Antibody Fv variants against ribonuclease Sa

The starting design is an antibody Fv that sits mainly on surface loops of guanyl-specific ribonuclease Sa. Every structure here is predicted and every outcome is computed from those structures, not measured.

Target: DVSGTVCLSALPPEATDTLNLIASDGPFPYSQDGVVFQNRESVLPTQSYGYYHEYTVITPGARTRGTRRIITGEATQEDYYTGDHYATFSLIDQTC

Starting design: VH: EVQLVQSGAEVKKPGSSVKVSCKASGGTFRNSAISWVRQAPGQGLEWMGVIIPGFGTTNYAQKFQGRVTITADESTSTAYMELSSLRSEDTAVYYCARSYYSPLTLAYWGQGTLVTVSS VL: NFMLTQPHSVSESPGKTVTISCTRSSGEIIGYDVQWYQQRPGSAPTTVIYEGDFRASGVPDRFSGSIDSSSNSASLTISGLKTEDEADYYCQSQEGDKIILVFGGGTKLTVL

Co-folded model of the target and the binder:
């Protein structure tokens, strides 16, 4: 289940960078950015294949993609943030 | 728990076709990509292709394009791989494997199916 | 189009640490995920590391993965080596914007 809502301003600034790249359709830093997120553990609401896509939120200085992601859904302003590699998600509130 | 159970070993003649099945249990069948990977005796793993069961969408490694057909049947939760125009070098163990968070990771593997091509 | 290159074999004594490398021939490895699979003789592969450094469920913490941008390689490190770790190990990554998976050639680990 979604762990509630988080203000965009409370997230790492790289989350805003990722949202901007999503809006411009790239270019993305990682080849796996934009791949389908399969929601296999059903933490997000159940949807058809291809409804969710995942994008990396850069962790400065990390040697791998790290744990931070934004998952997009198809509805307007349906963006989820995870800082713990898909274990928990919060809906992003872009107005605060 | 996710399990993948494959059909039994087969012996085929050159020029024929083989169709291997992979029955999935546990988890959601339609939303998880299923890949097929083969391994010739004493050799490494070789990816053949993938299917998205709910859509029937497939992608094949270039080496197998034109000879491999991957299908899925949601009603039986079973994926199939058919390889045509068999040659002796197609002798291998064929594995199905199911994705994890994204279609790029092979999280769960079937037990393998030995296909022997000999005259 | 790219290749993943692994050493053909490595060996080490029980209790010691071994590192298996996986070098990507084109494209910066940091921009891709790398998975590691273990295959014991006569068995199907099992997943041990995914996305560079995450352990699959049930995998002991003595298995770890890492990425080194300077050598364009990923590494699987097994510490506290046990005889049961004797197996073939494969790395795997993907091509760009399609589901196209590529395996390394495999590394036979012998525990002396």
């Amino acid at each position: 289940d979604v762990s509630g809502t988080v203000c965009l301003s409370a997230l790492p600034p790289e989350a805003t960078d990722t949202l901007n790249l999503i809006a411009s359709d790239g270019p993305f830093p990682y080849s796996q950015d934009g791949v389908v997120f399969q929601n296999r553990e059903s933490v997000l609401p159940t949807q058809s294949y291809g409804y969710y896509h995942e994008y990396t939120v850069i962790t400065p200085g990390a040697r791998t993609r790290g744990t931070r992601r934004i998952i997009t859904g198809e509805a307007t302003q349906e963006d989820y943030y995870t800082g713990d590699h898909y274990a928990t998600f919060s809906l992003i509130d872009q107005t605060c | 728990e996710v399990q993948l159970v494959q059909s039994g070993a087969e012996v085929k003649k050159p020029g024929s076709s083989v169709k291997v099945s992979c029955k999935a249990s546990g988890g959601t069948f339609r939303n998880s990509a299923i890949s097929w990977v083969r391994q010739a005796p004493g050799q490494g793993l070789e990816w053949m292709g993938v299917i998205i069961p709910g859509f029937g969408t497939t992608n094949y490694a270039q080496k197998f394009q034109g000879r491999v057909t991957i299908t899925a049947d949601e009603s039986t939760s079973t994926a199939y791989m058919e390889l045509s125009s068999l040659r002796s070098e197609d002798t291998a163990v064929y594995y199905c494997a199911r994705s994890y968070y994204s279609p790029l990771t092979l999280a769960y593997w079937g037990q393998g199916t030995l296909v022997t091509v000999s005259s | 189009n790219f290749m993943l290159t692994q050493p053909h074999s490595v060996s080490e004594s029980p209790g010691k640490t071994v590192t298996i490398s996986c070098t990507r021939s084109s494209g910066e490895i940091i921009g891709y995920d790398v998975q590691w699979y273990q295959q014991r003789p006569g068995s199907a592969p099992t997943t041990v590391i995914y996305e560079g450094d995450f352990r699959a469920s049930g995998v002991p913490d003595r298995f770890s993965g890492s990425i080194d941008s300077s050598s364009n390689s990923a590494s699987l490190t097994i510490s506290g080596l046990k005889t049961e770790d004797e197996a073939d190990y494969y790395c795997q990554s993907q091509e760009g914007d399609k589901i196209i998976l590529v395996f390394g050639g495999g590394t036979k680990l012998t525990v002396l």

Numbering is sequential along each chain, and binder residues are marked heavy or light. Heavy A33, S99, Y100 and Y101 hydrogen-bond to target Q38, while heavy CDR-H2 rests against target Y49. The light chain meets target S31, Q32 and H85 and forms salt bridges with target R65 and R69. Each mutant is made from, and compared with, the current lead, initially this design.

1. Heavy P103 lies against target Q38, light Y32 against target S31, and light Y50 against target H85. What does heavy P103M + light Y32K + light Y50S do? It is predicted to destabilize the complex severely. No reliable pose emerges, though losing a rigid proline and two aromatic rings plausibly weakens packing.

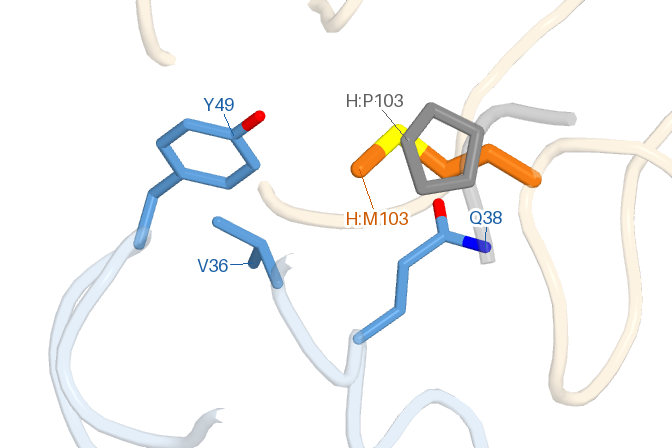
Heavy P103M is shown with target V36, Q38 and Y49, the old side chain in gray, the new in orange and the target in blue. Here and below, any dashes link polar atoms that lie close in one sampled model; some don't hold up in repeat predictions, and the text doesn't count them.

2. The heavy A33 backbone hydrogen-bonds to target Q38, and heavy F55 contacts target Y49. How does heavy A33Q + F55Y fare? It underperforms badly in silico. Its placement is uncertain, so contacts cannot show which replacement is responsible.

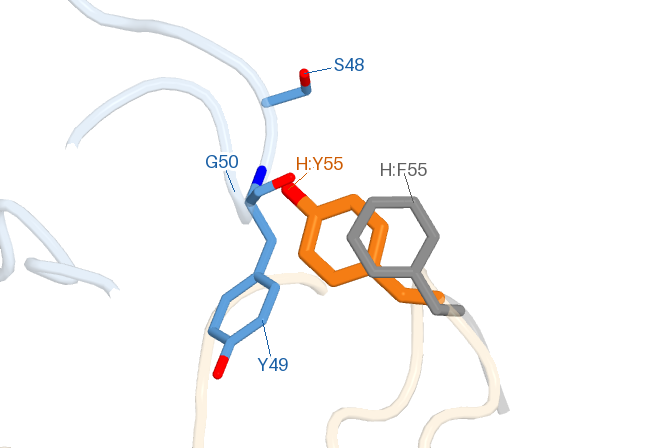
Heavy F55Y is laid onto the earlier design's pose beside target S48, Y49 and G50.

3. Heavy Y101 nestles against target F37, H85 and Y86, while light Y32 and Q94 contact target S31. What follows from heavy Y101W + light Y32L + light Q94E? The modelled interface deteriorates. Tryptophan may be too bulky here, but with three replacements and no dependable pose, that is conjecture.

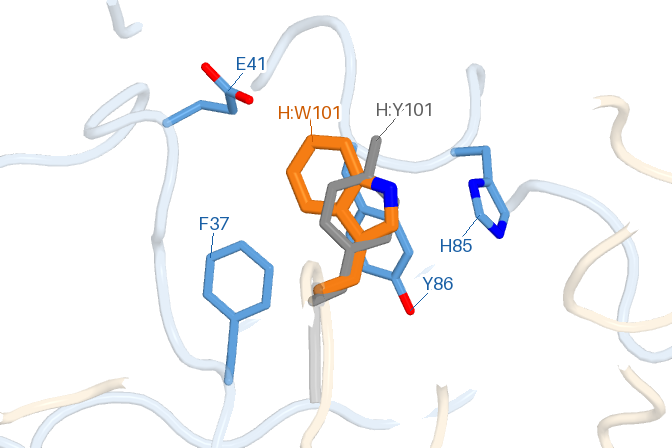
Heavy Y101W appears among target F37, E41, H85 and Y86.

4. Heavy F55 rests on target Y49, and light D97 has no lasting target contact. How does heavy F55Y + light D97K compare? It outperforms the start in silico and becomes the current lead. Heavy Y55 adds a hydrogen bond to the target Y49 backbone, and light K97 reaches target Q32 and V35. Either could help, and heavy A33Q now looks the likelier liability in mutant 2.

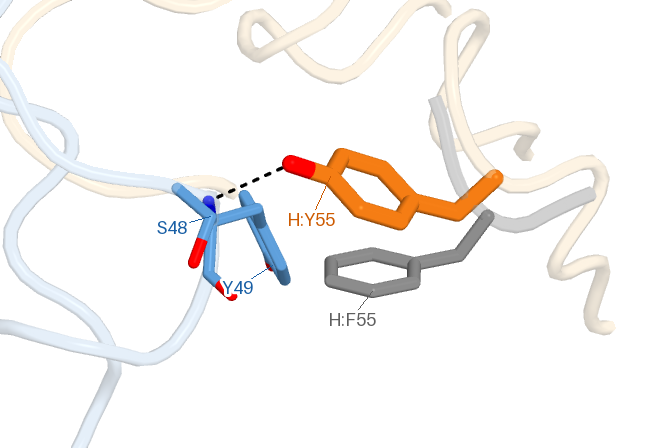
Heavy F55Y is drawn beside target S48 and Y49.

5. Heavy N31 hydrogen-bonds to the backbone of target Q47 and Y49, heavy Y101 meets target F37, H85 and Y86, and light F54 covers target G66, T67 and H85. What happens with heavy N31G + heavy Y101L + light F54W? The mutant underperforms in silico and cannot be placed reliably. Removing an amide and an aromatic ring from the heavy chain may cost both bonding and packing.

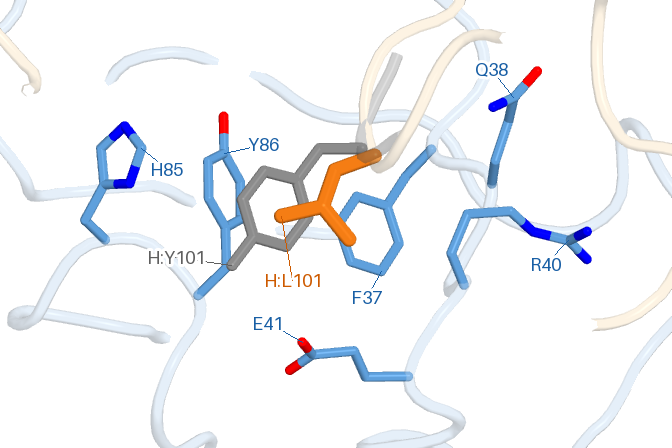
Heavy Y101L is shown with target F37, Q38, R40, E41, H85 and Y86.

6. Heavy Y55 contacts target Y49 through its ring and hydroxyl, while light Q94 now only grazes target S31 and Q32. What does heavy Y55L + light Q94S bring? The modelled interface improves greatly, making this the current lead. Both new side chains make only glancing contact, but heavy Y101 gains a hydrogen bond to target E41, and heavy S102 and P103 meet target V35 and V36, respectively. Smaller side chains may let CDR-H3 settle closer, despite some lost light-chain contacts.

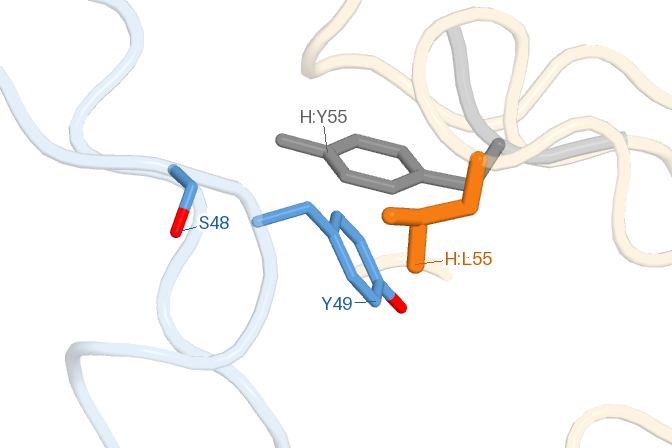
Heavy Y55L appears beside target S48 and Y49.

7. Heavy N31 bonds to target Q47 and Y49, light D33 engages target Q32 and R65, and light F54 covers target T67 and H85. How does heavy N31S + light D33S + light F54I fare? It is predicted to destabilize the complex markedly. Heavy S31 loses the hydrogen bonds, light S33 the salt bridge, and light I54 the contact with target T67. These shorter side chains probably cannot reach their partners.

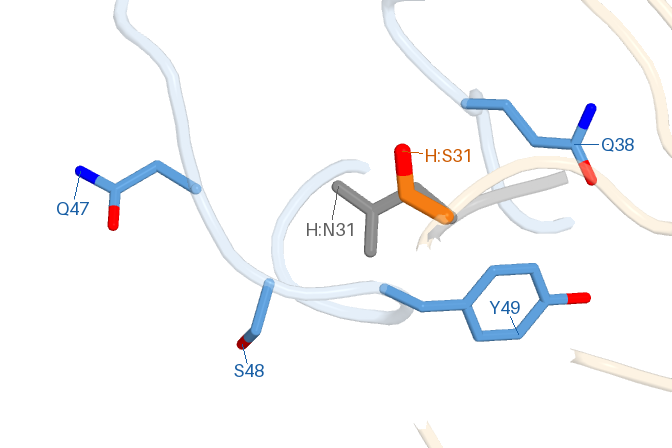
Heavy N31S is drawn with target Q38, Q47, S48 and Y49.

8. Heavy N31 holds the backbone of target Q47 and Y49, and heavy S32 brushes target Q38. What about heavy N31S + S32Y? The modelled interface deteriorates sharply. Heavy Y32 contacts target Q38 and bonds to the target N39 backbone, but heavy S31 loses its bonds, and heavy Y100 and Y101 lose theirs to target E41. The losses apparently outweigh the gains.

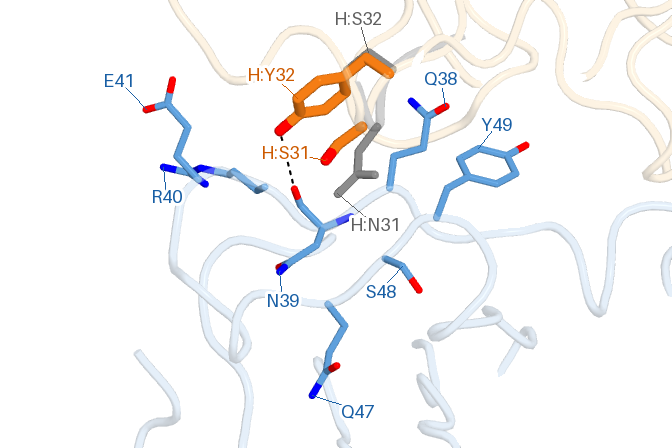
Heavy N31S + S32Y is shown with target Q38 to E41 and Q47 to Y49.

9. Light I30 touches target Y30, light G96 skims target S31 and Q32, and light K97 lies on target G34 and V35. What does light I30M + G96Q + K97W do? In silico, it underperforms. Light M30 extends to target R63 and T64, and light Q96 bonds to the backbone of target S31 and D33, but light W97 finds no steady partner. Losing the lysine may matter, though the contacts do not settle it.

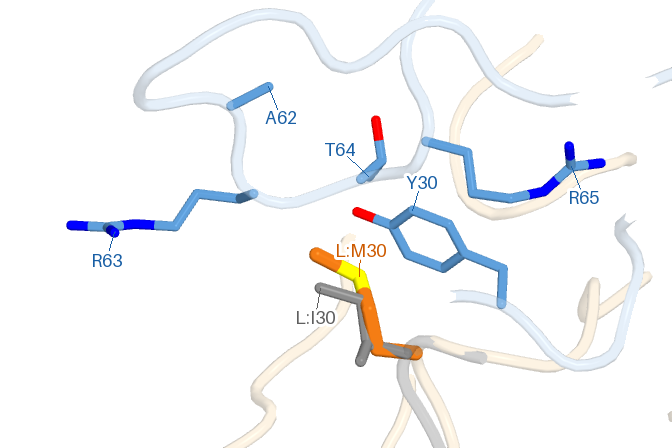
Light I30M appears with target Y30 and A62 to R65.

10. Heavy S99 bonds to target Q38, heavy Y100 engages target Q38, R40 and E41, and heavy S102 touches target V35. How does heavy S99N + Y100L + S102N compare? It is predicted to destabilize the complex strongly. Heavy N99 keeps its bond and heavy N102 gains one to target E54, but heavy L100 merely grazes target R40. The lost tyrosine packing and bonds to target E41 are plausible causes.

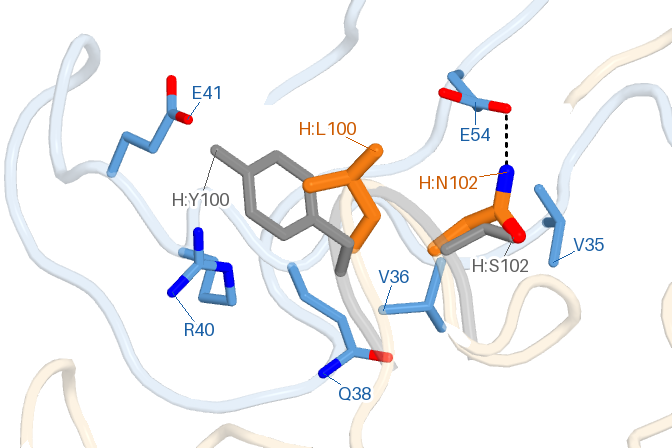
Heavy Y100L + S102N is drawn with target V35, V36, Q38, R40, E41 and E54.

11. Heavy S102 and L104 both contact target V35, and the leucine also meets target Q32. What follows from heavy S102D + L104Y? The mutant underperforms by a wide margin in silico. Heavy D102 sits near target E54, suggesting repulsion between acids, and heavy Y104 gives up target Q32.

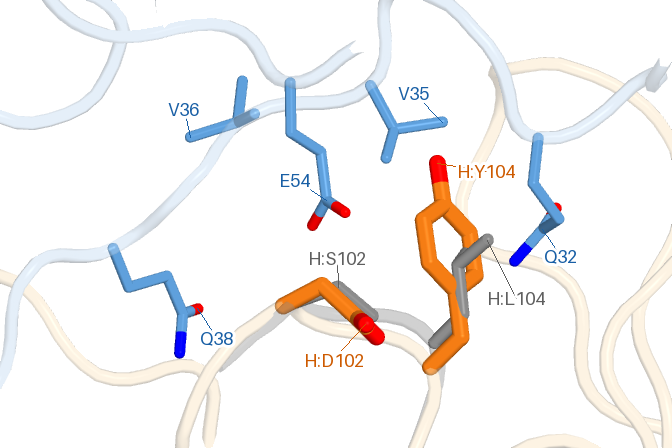
Heavy S102D + L104Y is shown with target Q32, V35, V36, Q38 and E54.

12. Light I30 touches target Y30, while light E51 pairs with target R65 and R69 and hydrogen-bonds to target H85. What happens with light I30M + E51F? The modelled interface deteriorates severely, leaving no trustworthy pose. Phenylalanine cannot form salt bridges, which makes it the likelier cause.

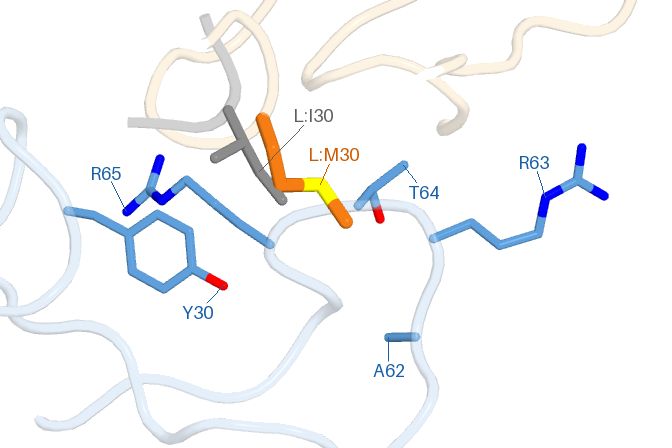
Light I30M is drawn near target Y30 and A62 to R65.

13. Heavy R30 has no stable target contact, heavy I52 rests on target Y49, and light G31 pairs its backbone with target S31 and Q32. How does heavy R30S + heavy I52L + light G31F fare? It is predicted to stabilize the complex and becomes the current lead. Light F31 covers target P29 and Y30 while keeping the bond to target S31. Heavy L52 stays on target Y49, heavy S30 brushes it, and heavy N31 and S32 turn to target R40. Added ring packing may help, as may removing a positive charge near that arginine.

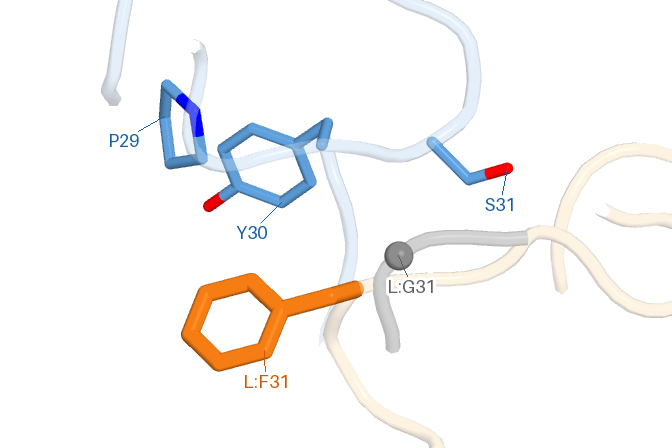
Light G31F appears with target P29, Y30 and S31.

14. Heavy N31 now bonds to target R40, light F31 covers target P29 and Y30, and light D53 touches target T64. What does heavy N31Q + light F31S + light D53T bring? The modelled interface deteriorates. Light S31 trades ring packing for a bond to the target P29 backbone, while heavy Q31 and light T53 make only faint contacts. Looser packing at any of these sites could be responsible.

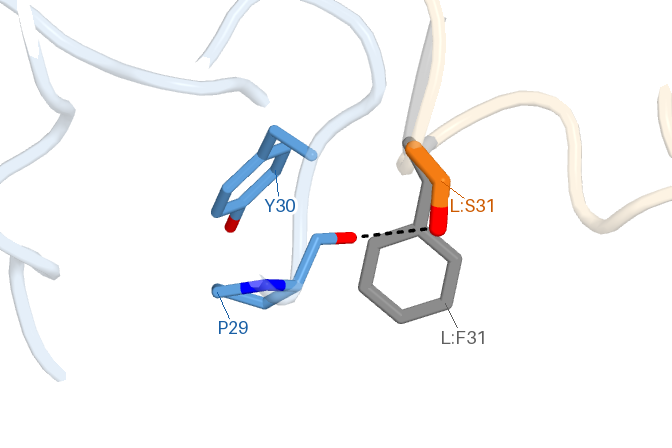
Light F31S is shown beside target P29 and Y30.

15. Heavy S32 hydrogen-bonds to target R40, and the heavy A33 backbone to target Q38. How does heavy S32F + A33K compare? It underperforms greatly in silico. Heavy F32 lies against target Q38 and R40, but both hydrogen bonds disappear, and heavy N31 releases target R40. The added bulk probably displaces the loop.

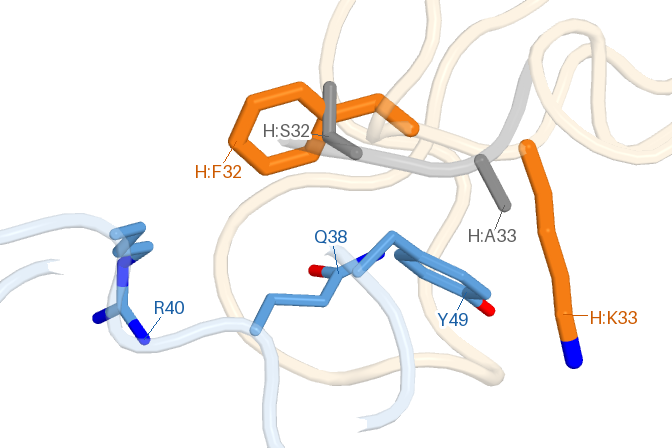
Heavy S32F + A33K is drawn with target Q38, R40 and Y49.

Mutant 13 ranks best overall and far outperforms the start in silico, with a confidently predicted interface. It carries heavy R30S + I52L + F55L and light G31F + Q94S + D97K.

Final design: VH: EVQLVQSGAEVKKPGSSVKVSCKASGGTFSNSAISWVRQAPGQGLEWMGVILPGLGTTNYAQKFQGRVTITADESTSTAYMELSSLRSEDTAVYYCARSYYSPLTLAYWGQGTLVTVSS VL: NFMLTQPHSVSESPGKTVTISCTRSSGEIIFYDVQWYQQRPGSAPTTVIYEGDFRASGVPDRFSGSIDSSSNSASLTISGLKTEDEADYYCQSSEGKKIILVFGGGTKLTVL

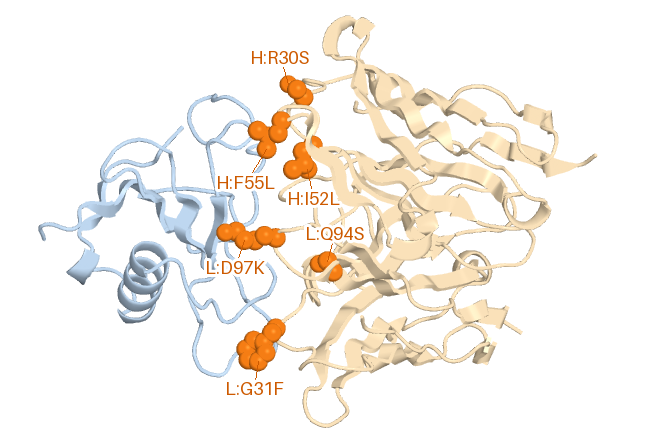
The final complex is shown with the target pale blue, the binder pale orange and side chains that differ from the start as orange spheres.

Because every mutant combines replacements, preferences at single positions are inferences. On the heavy chain, the predictions favor tyrosines at 100 and 101, whose backbones hold target Q38, whose hydroxyls can reach target E41, and whose rings cover target R40, F37, H85 and Y86. They also favor asparagine at heavy 31, small residues at heavy 32 and 33, and leucines at heavy 52 and 55 against target Y49.

On the light chain, they favor acids at 33 and 51 facing the target's R65 and R69 patch, aromatic rings at 50 and 54 around target H85, phenylalanine at 31 over target P29 and Y30, serine at 94 and lysine at 97. They disfavor bulk at heavy 32 and 33, an acid at heavy 102 near target E54, and new contacts made at the expense of the salt bridges or the hydrogen bonds to target Q38 and E41.